User: The target is a bacterial polymerase nucleotidyl transferase domain-containing protein.

Target sequence: MALSKDEVIRIANAFLETIRDKQNVRQAYLFGSFAKGTAKPYGDVDLAIVLASSDSSEESPFDESFRIFHEAQEYNSLLEVVCFRQEEFDQDGGAIVKKIKQEGIRLI

Starting minibinder: SEEEADEALAAIKEFMRKYIAYELGKPPSVEELKAMAREILDNFPGDSELKHIERKLAFLESQ

Expert: Every structure here, and every gain, loss or tie, is computed rather than measured.

User: What do the binder swaps I20N and D47G do?

Expert: The mutant ranks about level with the start, which remains the working design. In helix 1, the polar N20 keeps target H70 but loses F69. In the loop, glycine gives up D47's hydrogen bonding to the backbone of target G94 and A95. New packing on target I96 and E88 may compensate.

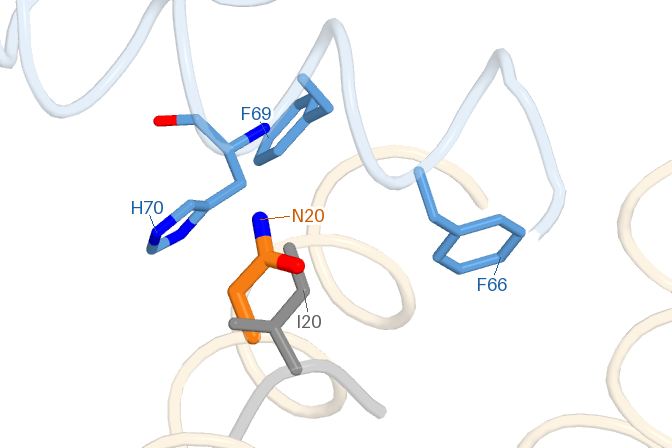
I20N near target F66, F69 and H70, with the old side chain gray, the new one orange and target residues blue. Here and below, any dashes link polar atoms that lie close in one sampled model; the text counts only contacts that most of the models share.

User: And L24Y with D47H?

Expert: The modelled interface is about as good. Tyrosine rests against target H70, which leucine only grazed, while H47 trades the backbone hydrogen bonding for packing on target A95. Neither swap is kept.

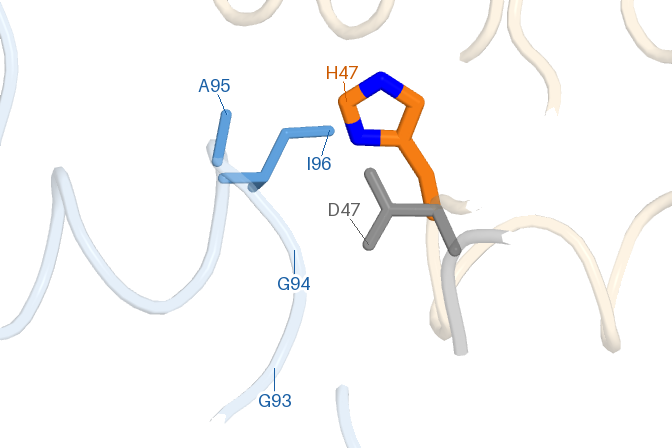
D47H beside target G93, G94, A95 and I96.

User: What about D6E and K51R?

Expert: The ranking hardly moves. The longer E6 keeps the salt bridge to target K99 and also reaches K36, with no evident benefit. Binder position 51 stays peripheral, brushing target E88 instead of F62.

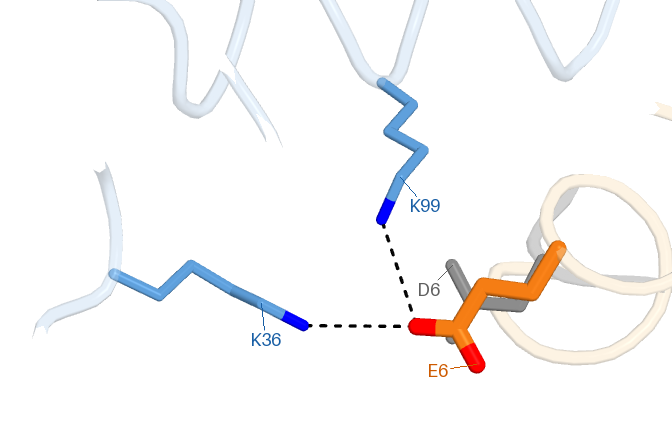
D6E with target K36 and K99.

User: How do D6V and K56V fare?

Expert: They score below the working design, with no reliable pose. Valine cannot form D6's salt bridge to target K99 or K56's to target D63, and it favors helices poorly. Either swap could be responsible.

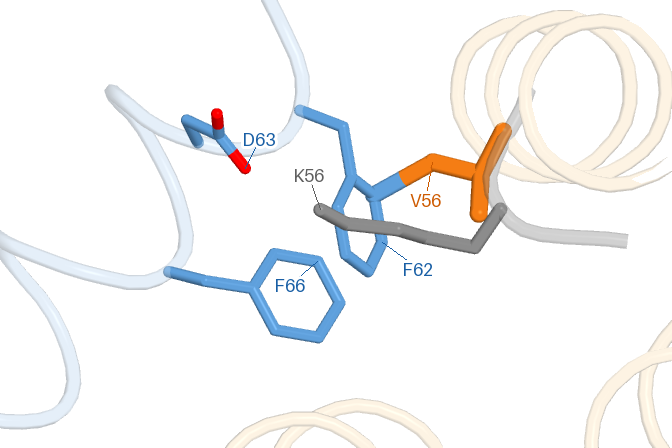
K56V near target F62, D63 and F66.

User: A5M with Y19H?

Expert: This mutant ranks far lower, and its placement is uncertain. Binder A5 sits against target A95 and K99, where methionine may be too bulky. Histidine also offers target F66 a smaller, more polar ring than Y19 does.

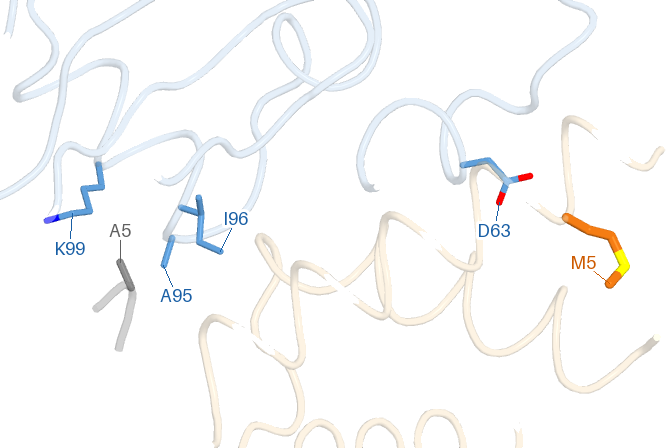
A5M overlaid on the earlier pose, with target D63, A95, I96 and K99.

User: Suppose A5M is paired with R17F.

Expert: Predicted binding is much weaker, again without a dependable pose. Binder R17 lies against target F69 and pairs with E80, and phenylalanine cannot supply that charge. A5M is a recurring suspect, but is never tested alone.

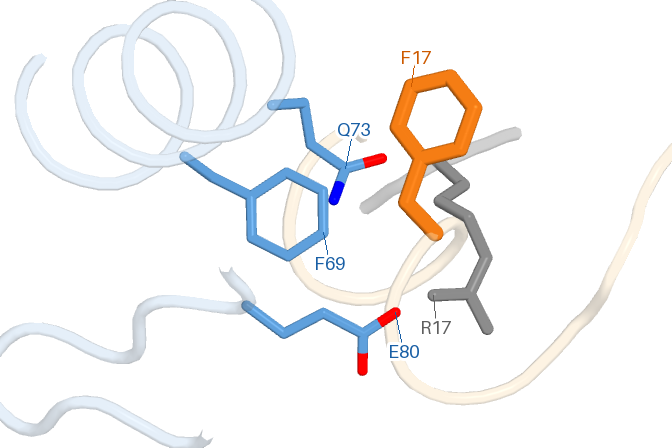
R17F overlaid on the earlier pose, with target F69, Q73 and E80.

User: What happens with I20V and R55A?

Expert: They score about the same as the working design. The shorter V20 keeps target H70 but loses F69. In helix 3, alanine still touches target F62, suggesting that arginine's length and charge add little there.

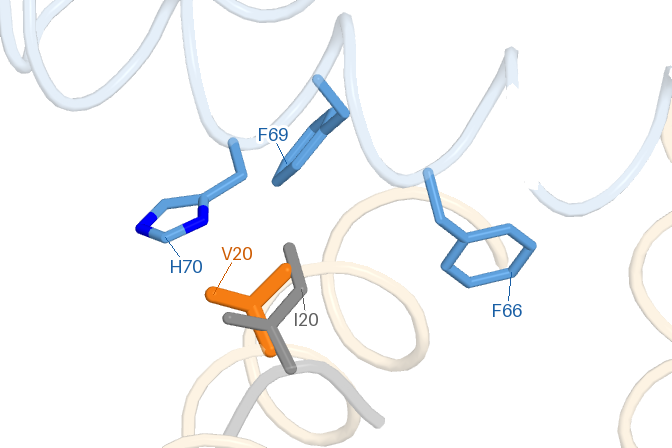
I20V near target F66, F69 and H70.

User: And L9Q with R17I?

Expert: The mutant ranks much lower, with no trustworthy pose. Binder L9 nestles among target F31, I96 and K99, a largely greasy patch that probably suits glutamine poorly. Isoleucine also removes the charge facing target E80.

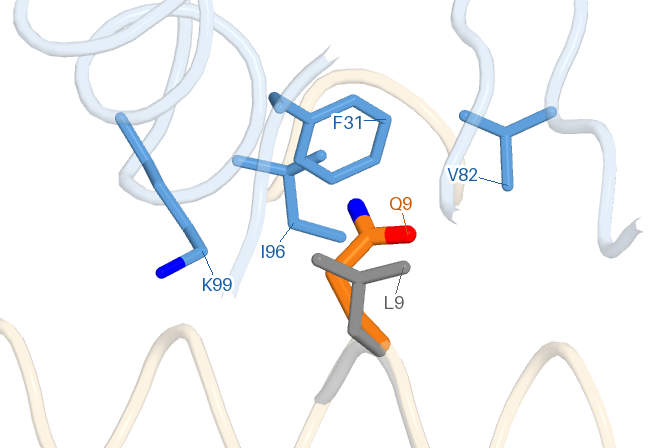
L9Q overlaid on the earlier pose, with target F31, V82, I96 and K99.

User: How about A5R and R17V?

Expert: These are predicted to bind far worse, and the pose is unresolved. Arginine brings bulk and positive charge toward target K99, while valine cannot pair with target E80. Every hydrophobic replacement of binder R17 has fared badly, though always alongside another swap.

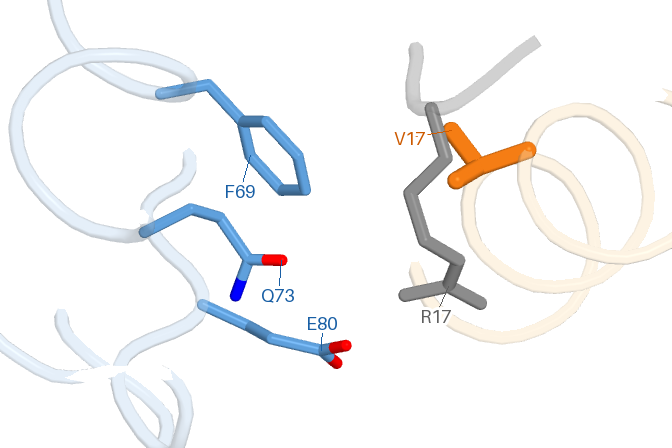
R17V overlaid on the earlier pose, with target F69, Q73 and E80.

User: What does D6E do with R55Y?

Expert: The ranking is essentially unchanged. Binder E6 again bridges target K36 and K99, and tyrosine leans on target F62 as arginine did. Neither the extra charge pair nor the ring brings an apparent advantage.

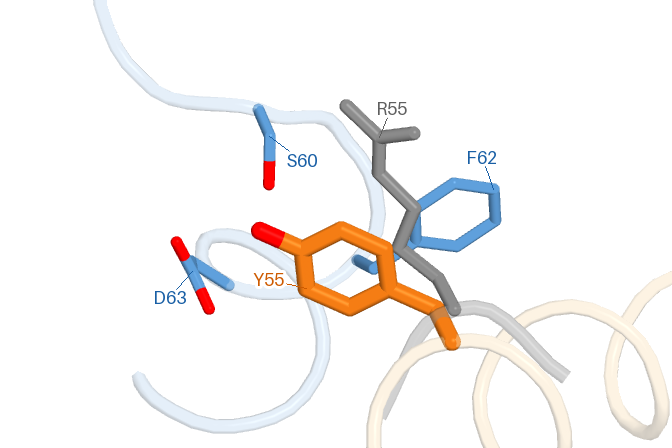
R55Y near target S60, F62 and D63.

User: K13L and M16R?

Expert: The modelled interface deteriorates. Leucine keeps K13's packing on target F69 and E80 but forfeits its salt bridges to D46 and E80. Binder R16 hydrogen-bonds to target S65, yet puts a charge against F66 and F69, which probably prefer methionine. Binder E2 also loses its pairing with target K36.

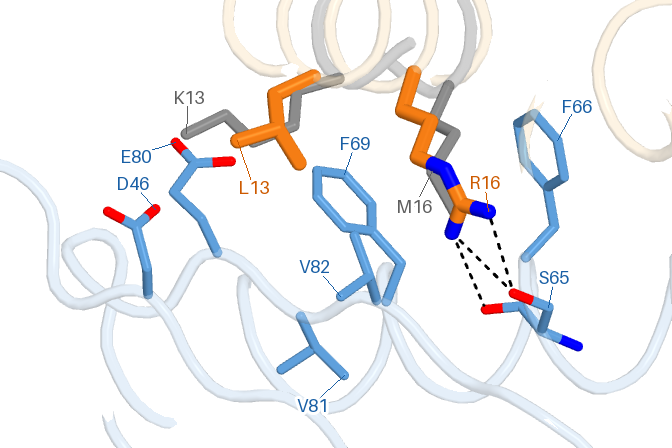
K13L and M16R with target D46, S65, F66, F69, E80, V81 and V82.

User: What about R17K and E49Q?

Expert: This mutant ranks higher and becomes the working design. Lysine preserves the packing on target F69 and the salt bridge to E80, and now packs against E80 too. In helix 3, Q49 stays on target F84 and I96 and adds a hydrogen bond to the C83 backbone. A neutral amide can donate such a bond and is easier to bury than a carboxylate, although either swap may account for the gain.

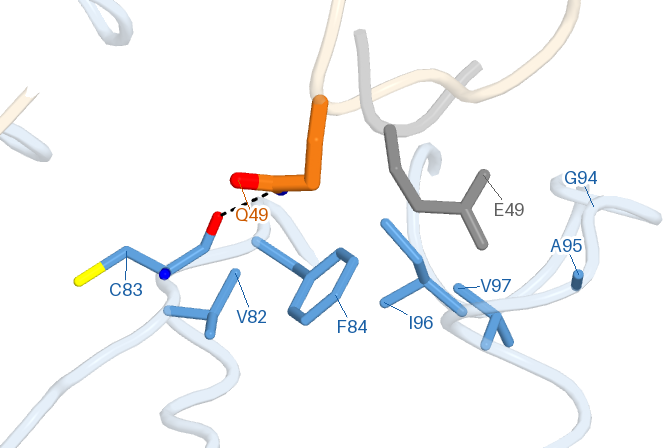
E49Q with target V82, C83, F84, G94, A95, I96 and V97.

User: How do I20W and K56I compare with that?

Expert: They score far below it. Tryptophan hydrogen-bonds to target H70 and touches F66, but leaves F69. Isoleucine loses K56's contacts with target D63 and F66, only skimming P61. Binder F15 also leaves target F66, and binder K51 and H52 leave F62, so disrupted aromatic packing may outweigh the new polar contacts.

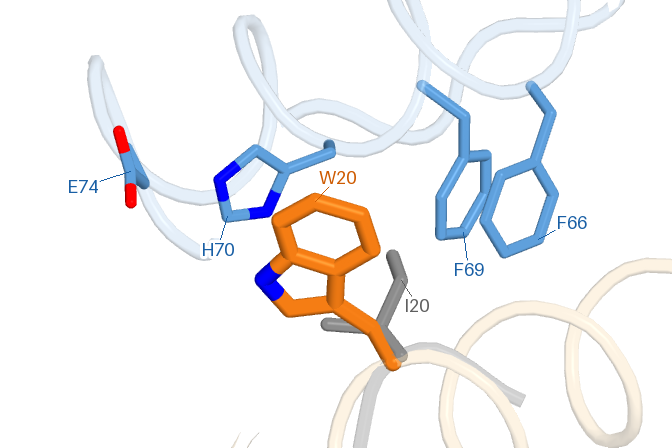
I20W near target F66, F69, H70 and E74.

User: And R55L with K56S?

Expert: The modelled interface improves greatly, and both swaps join the working design. Binder L55 settles on target P61 and the small S56 on F62. Binder F15 switches from target F66 to F62, while binder M16 gains F62 and S65. Shedding long, charged side chains plausibly lets the helices close around F62. The salt bridge to target D63 is dispensable here.

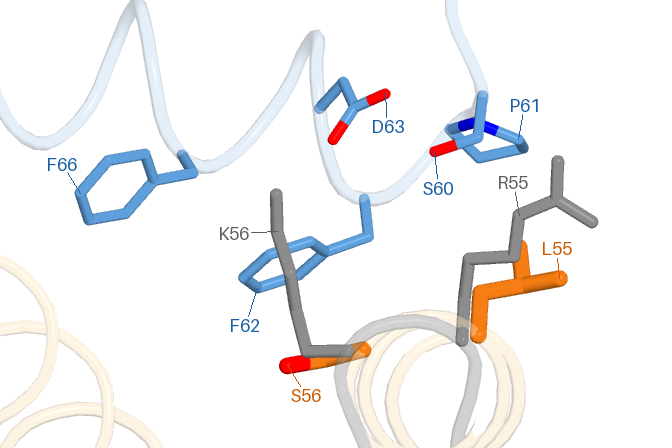
R55L and K56S with target S60, P61, F62, D63 and F66.

User: What do D47E and S48P do?

Expert: The mutant is predicted to bind much more weakly. Binder D47 now sits near the like-charged target D92, whereas E47 packs along G94 to I96 and hydrogen-bonds to the backbone there. However, binder S48, at the start of helix 3, packs on target E88 and hydrogen-bonds to D92 through both backbone and side chain. Proline has neither a hydroxyl nor a backbone NH, which may explain the drop.

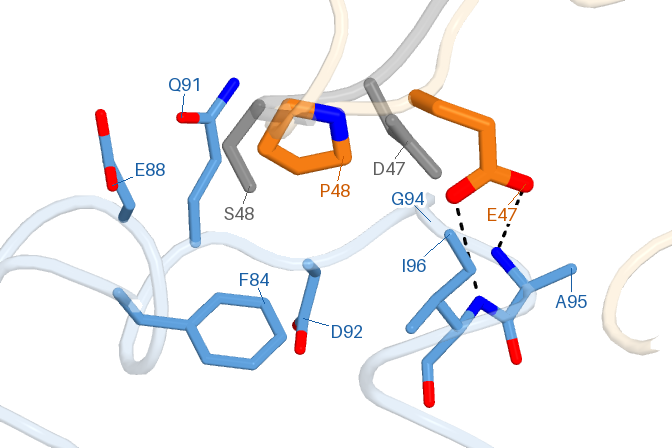
D47E and S48P with target F84, E88, Q91, D92, G94, A95 and I96.

User: And S48P with H52D?

Expert: This pair ranks far lower. Proline again loses the hydrogen bonds to target D92. Binder H52 packs among target P61, F62 and E88 and hydrogen-bonds to S65 and E88. Aspartate retains only F62 and S65, and may repel E88. The damage cannot be assigned to either swap alone.

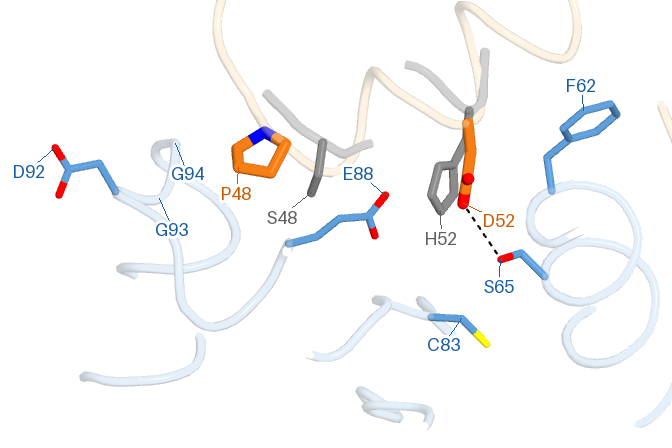
S48P and H52D with target F62, S65, C83, E88, D92, G93 and G94.

User: What about E23M and L55R?

Expert: The modelled interface deteriorates sharply. Binder E23 rests on target F66, whereas methionine finds no lasting contact. The restored R55 leaves target P61 for F62 and a hydrogen bond to S60, and binder M16 loses F62. That suggests leucine helps organize this patch, though E23M may share the blame.

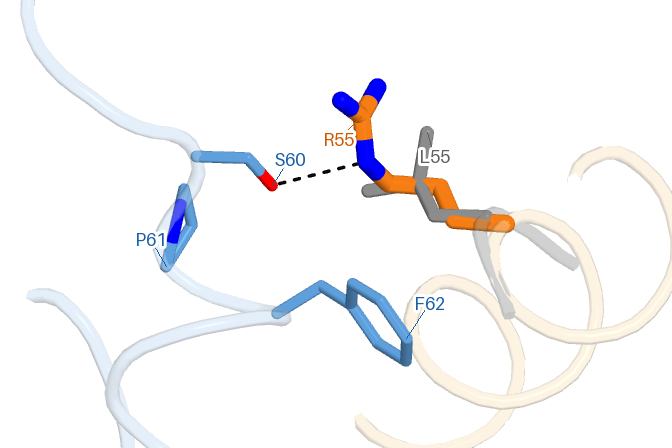
L55R near target S60, P61 and F62.

User: Which design comes out best overall?

Expert: The one carrying R17K, E49Q, R55L and K56S. It ranks far above the start, with a confidently predicted interface.

Final sequence: SEEEADEALAAIKEFMKKYIAYELGKPPSVEELKAMAREILDNFPGDSQLKHIELSLAFLESQ

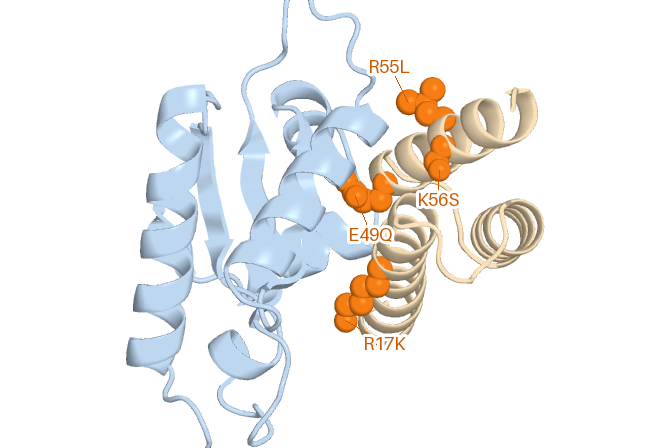
The final complex, with the target pale blue, the binder pale orange and side chains changed from the start as orange spheres.

User: What does this target want from a binder?

Expert: The predictions favor hydrophobic packing edged with well-placed polar groups, though paired swaps leave individual contributions uncertain. In helix 1, binder F15, M16, Y19 and I20 cover the aromatic surface of target F62, F66 and F69, with binder E23 alongside. A small binder residue at 5 and a leucine at 9 suit the patch around target I96. Positive side chains at binder 13 and 17 meet the acidic target D46 and E80, and acids at binder 2 and 6 meet target K36 and K99.

In helix 3, the predictions favor S48 to hydrogen-bond with target D92, Q49 for the target C83 backbone, and H52 for target S65 and E88. Leucine at binder 55 and serine at 56 fit against target P61 and F62.

They argue against bulk at binder 5, tryptophan at 20, polar residues at 9, charge at 16, hydrophobic replacements at 13 or 17, proline at 48, an acid at 52 and a return to arginine at 55. Extra salt bridges or hydrogen bonds seem to offer little when the surrounding packing suffers.